Student: The target is a beta-glucosidase from Mesangiospermae, possibly just one domain of it: MTIQLILILNIQEAISDGKGPVNPKGVQYYNNLIDELISNGIQPHVTLHHSDLPQALEDEYGGWVGREIVKDFTAYADVCFKIFGDRVLYWTTMNEPNIFSLGGYDIGILPPQRCSAPFGVNCSRGNSSVEPYIVAHHLLLSHASAARLYKKKYQNIKPLQVRL

The starting binder is: MSKVEKYIEALMDRLAYKGLILEDDELIDKDDNYETYSITIYDLLGNKYIQRVTIDLNSDDDDIDNAVKEEIEKIDN

Tutor: Every structure and effect here comes from computer prediction, not measurement.

Student: How does D13E+D25E fare against the starting design?

Tutor: Far worse, the prediction says. The binder's Asp13, in its first helix, forms a salt bridge with the target's Arg67, hydrogen-bonds to His137 and rests against Leu141. Asp25, in the binder's first strand, pairs with the target's Arg148 and Lys152. With glutamates, the binder has no reliable placement. Both charges survive, so the extra length may be the trouble, at either position or both.

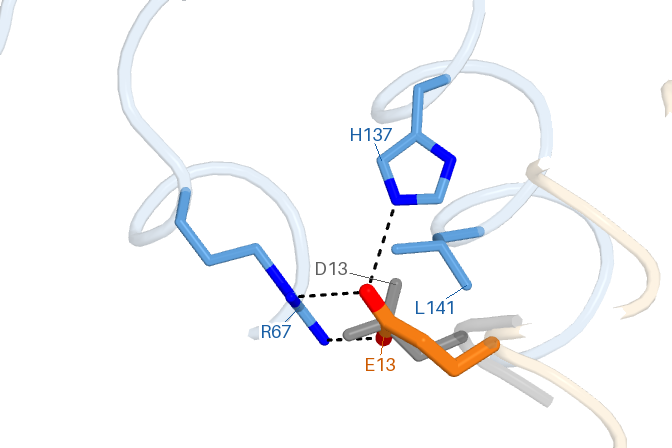
D13E beside the target's Arg67, His137 and Leu141, with the old side chain gray, the new one orange and target residues blue. These views use one predicted model apiece and draw its polar contacts as dashes; the description keeps to bonds found in a majority of the models.

Student: Is L22I predicted to bind more weakly or more strongly?

Tutor: Much more weakly, the model suggests. Leu22, in the first strand, only grazes the target's Ala144 and Arg148, yet with isoleucine the docking becomes uncertain. Branching next to the backbone may fit badly, but such faint contacts don't explain the drop.

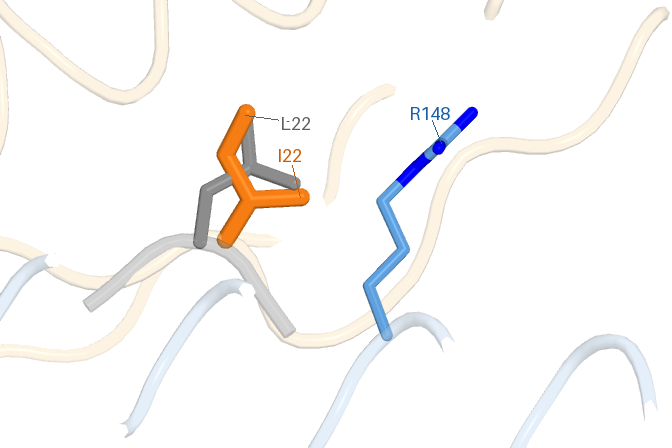
L22I with the target's Arg148.

Student: Is the target expected to be held less tightly after D13Y+L44Q?

Tutor: Yes, far less tightly in the prediction, with no dependable binding position. Tyrosine removes the charge that pairs with the target's Arg67, while glutamine puts a polar group where the binder's loop residue Leu44 leans on the target's Leu140. Either could be responsible.

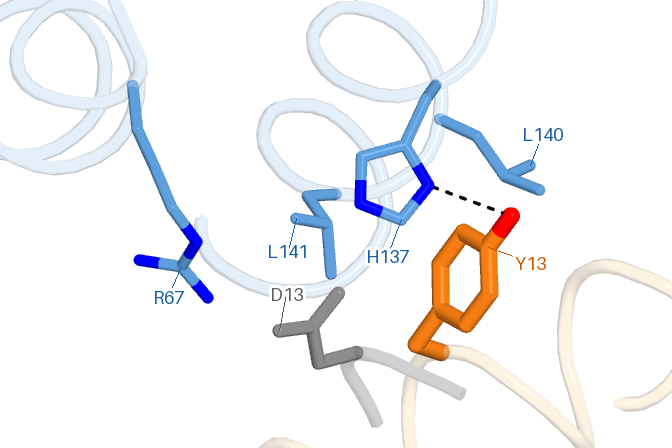
D13Y with the target's Arg67, His137, Leu140 and Leu141.

Student: Is I8P a stronger or a weaker candidate?

Tutor: Much weaker, it seems from the prediction. Ile8 lies against the target's Arg148, and the proline variant finds no convincing fit. Proline lacks a backbone hydrogen-bond donor, so it probably disturbs the first helix too.

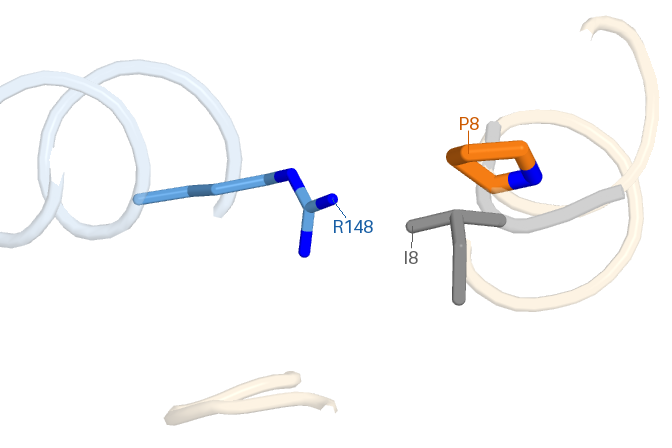
I8P with the target's Arg148.

Student: Is D24E+A67S modelled as a stronger binder than the best design so far?

Tutor: No, it is predicted to be equivalent. In the first strand, Glu24 rests on the target's Lys151 just as Asp24 does. The binder's position 67, in its second helix, has no lasting contact either way. The binder's Glu5 gains a salt bridge to the target's Lys152, without evident benefit. Neither swap is kept.

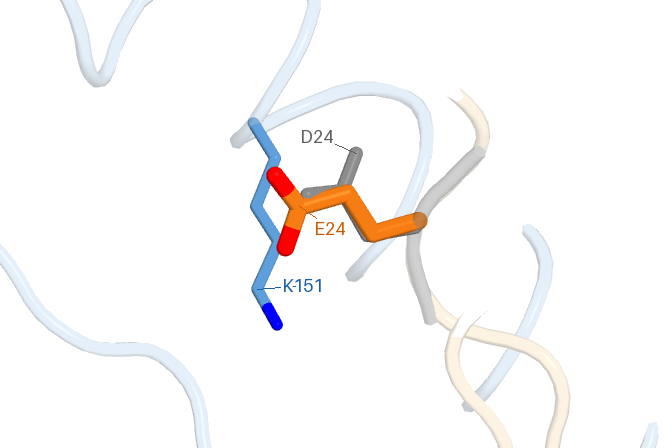
D24E with the target's Lys151.

Student: How does Y17F fare?

Tutor: About equally in the model. Either ring sits in the first helix against the target's His137, suggesting that the hydroxyl adds little. Tyr17 stays.

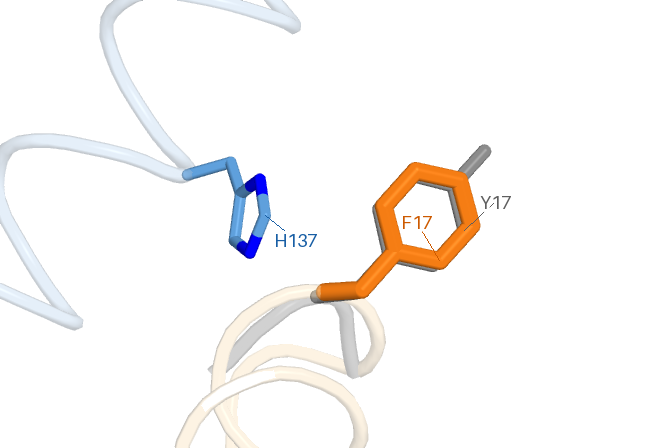
Y17F with the target's His137.

Student: Would E23Y weaken predicted binding or strengthen it?

Tutor: Weaken it greatly, according to the model. Glu23, in the first strand, hydrogen-bonds to the target's His143, lies against Ala147 and forms a salt bridge with Lys151. Tyrosine merely brushes Lys151 and Val162, so its bulk apparently cannot make up for the lost polar pairings.

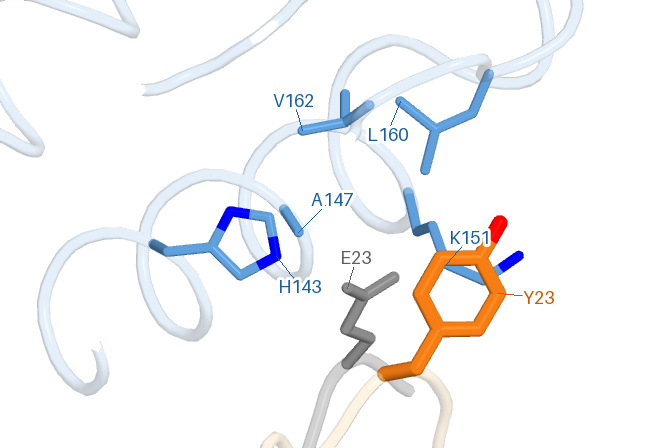
E23Y with the target's His143, Ala147, Lys151, Leu160 and Val162.

Student: Will the modelled grip be looser after D25N?

Tutor: Yes, it is expected to be much looser, and the binder's placement becomes unreliable. Asparagine is about the size of aspartate but neutral, so it cannot form salt bridges with the target's Arg148 and Lys152. That points to a need for negative charge here.

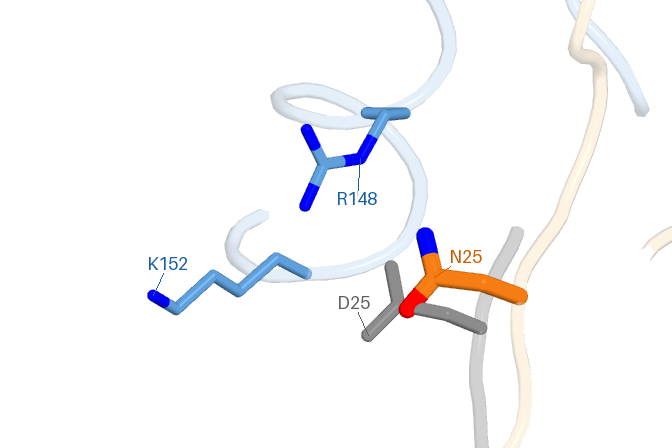
D25N with the target's Arg148 and Lys152.

Student: Would E5Q make a stronger candidate or a weaker one?

Tutor: Weaker, as computed. Glu5, early in the first helix, forms a salt bridge with the target's Arg148, whereas glutamine keeps no consistent contact. Again, a neutral lookalike appears to be a poor partner for this positive patch.

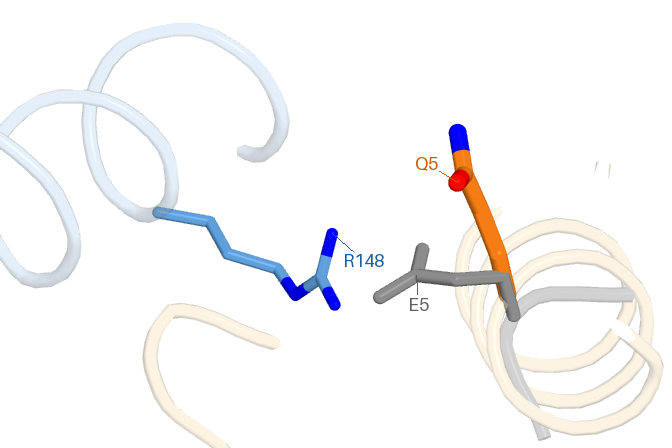
E5Q with the target's Arg148.

Student: Is E5D expected to be stronger than the best design so far?

Tutor: No, equivalent by prediction. Asp5 pairs with both Arg148 and Lys152 on the target, suggesting that charge matters more than length here. Meanwhile, the binder's Ile21 loses the target's Ala144, and Glu23 loses His143 and Ala147, which may offset the gain. The starting design stays.

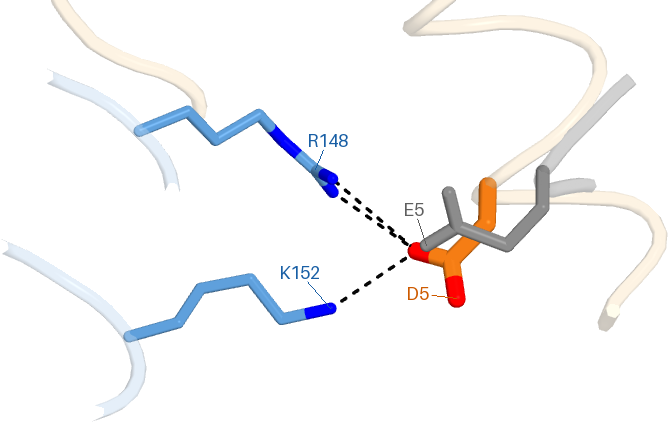
E5D with the target's Arg148 and Lys152.

Student: How does E9F compare?

Tutor: It fares better in the prediction. Glu9, in the first helix, has no stable contact, but phenylalanine settles against the target's Val70 and Leu141, and the binder's Met12 now reaches Leu141 too. Covering these oily side chains plausibly explains the gain. This becomes the best design so far.

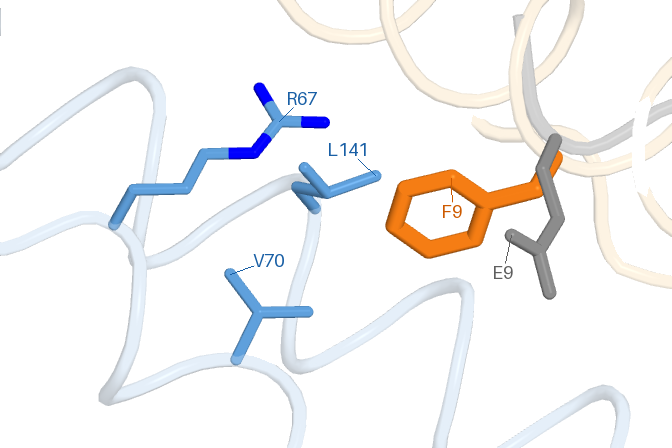
E9F with the target's Arg67, Val70 and Leu141.

Student: Would adding G19S give weaker or stronger predicted binding?

Tutor: Probably neither; it is modelled as roughly equal. Glycine and serine alike only skim the target's Leu140 from this loop. The binder's Asp25 picks up some packing against the target's Arg148, to no clear effect, and the swap is dropped.

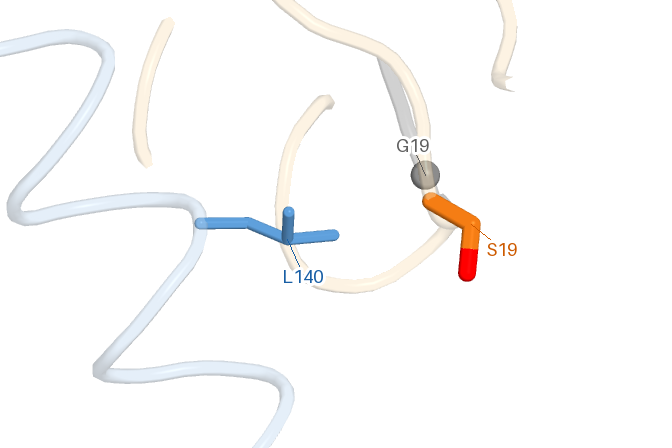
G19S with the target's Leu140.

Student: Is the target predicted to be bound less tightly after E5M+E23D?

Tutor: Yes, far less, going by the prediction, which offers no trustworthy arrangement. Methionine gives up the salt bridge to the target's Arg148, and the shorter aspartate may fall short of its His143 and Lys151. Losing charge at position 5 hurts in E5Q too, but the two effects cannot be separated here.

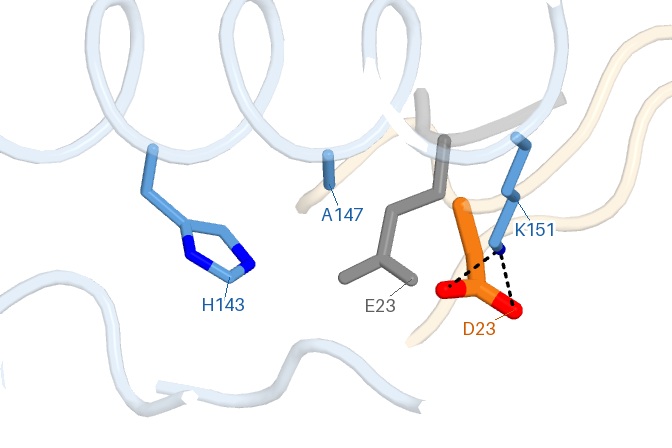
E23D with the target's His143, Ala147 and Lys151.

Student: Would M1E+L22Y be a stronger or a weaker candidate?

Tutor: Much stronger, it seems from the model. Position 1, at the binder's tip, has no persistent contact before or after. Where Leu22 makes only glancing contact, Tyr22 lies against the target's Ala144, Ala147 and Arg148 and makes a backbone hydrogen bond with His143. A flat ring may cover the small alanines better than leucine or isoleucine can.

The neighbors adjust too. The binder's Glu5 gains the target's Lys152 and Ile21 gains Leu140, while Phe9 loses Val70 and Met12 loses Leu141 and Ser145. The contacts point toward the tyrosine, but no variant isolates it. Both swaps join E9F in the best design so far.

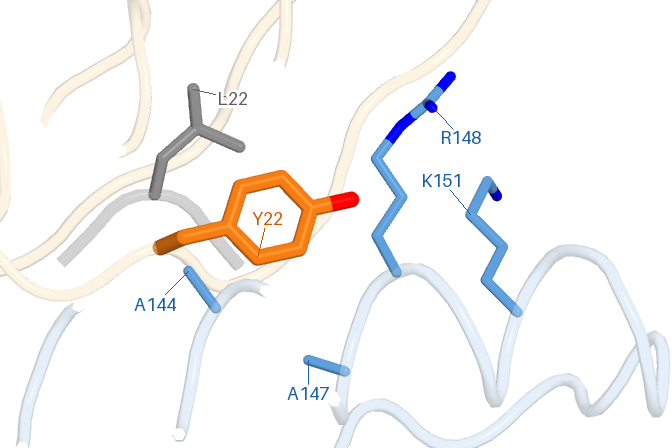
L22Y, with the old binder laid onto the new pose, beside the target's Ala144, Ala147, Arg148 and Lys151.

Student: Is E23G expected to be a stronger binder than that?

Tutor: No, it is predicted to be weaker. In this design Glu23 rests against the target's Pro159, which glycine hardly reaches. The binder's Ile21 also loses the target's Leu140 and His143, and the binder's Tyr42 loses a hydrogen bond to the backbone of the target's Val162. Glycine's flexibility may loosen the strand, so Glu23 stays.

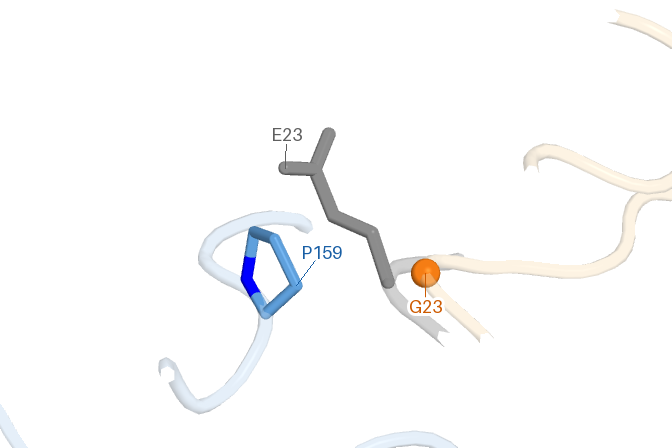
E23G with the target's Pro159.

Student: Which design is best overall?

Tutor: The one carrying M1E+E9F+L22Y, predicted to bind far better than the start, with a confidently modelled interface: ESKVEKYIFALMDRLAYKGLIYEDDELIDKDDNYETYSITIYDLLGNKYIQRVTIDLNSDDDDIDNAVKEEIEKIDN

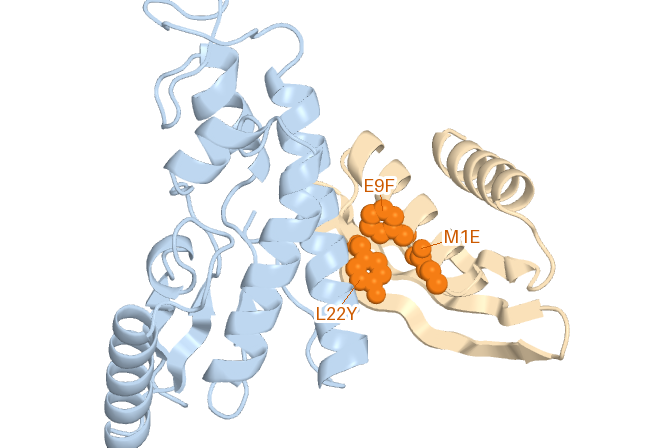
The whole final complex, with the target pale blue, the binder pale orange and side chains that differ from the start as orange spheres.

Student: What does this target want from a binder?

Tutor: The predictions favor acids facing its positive residues: glutamate or aspartate at binder position 5 for Arg148 and Lys152, Asp25 for Arg148, an acid at 24 for Lys151, and Asp13 for Arg67 and His137.

They also favor rings on its nonpolar surface: Phe9 on Leu141 and, probably, Tyr22 across Ala144 and Ala147. The binder's Ile8, Met12, Ala16 and Ile21 supply further packing, and its Tyr42 meets the target's Val162 and Leu164. Either tyrosine or phenylalanine suits binder position 17, while glutamate does best of those tried at 23.

They disfavor neutral amides at binder positions 5 and 25, proline at 8, isoleucine at 22, and tyrosine or glycine at 23. Changing Asp13, lengthening Asp25 or shortening Glu23 also looks risky, though those swaps appear only in pairs.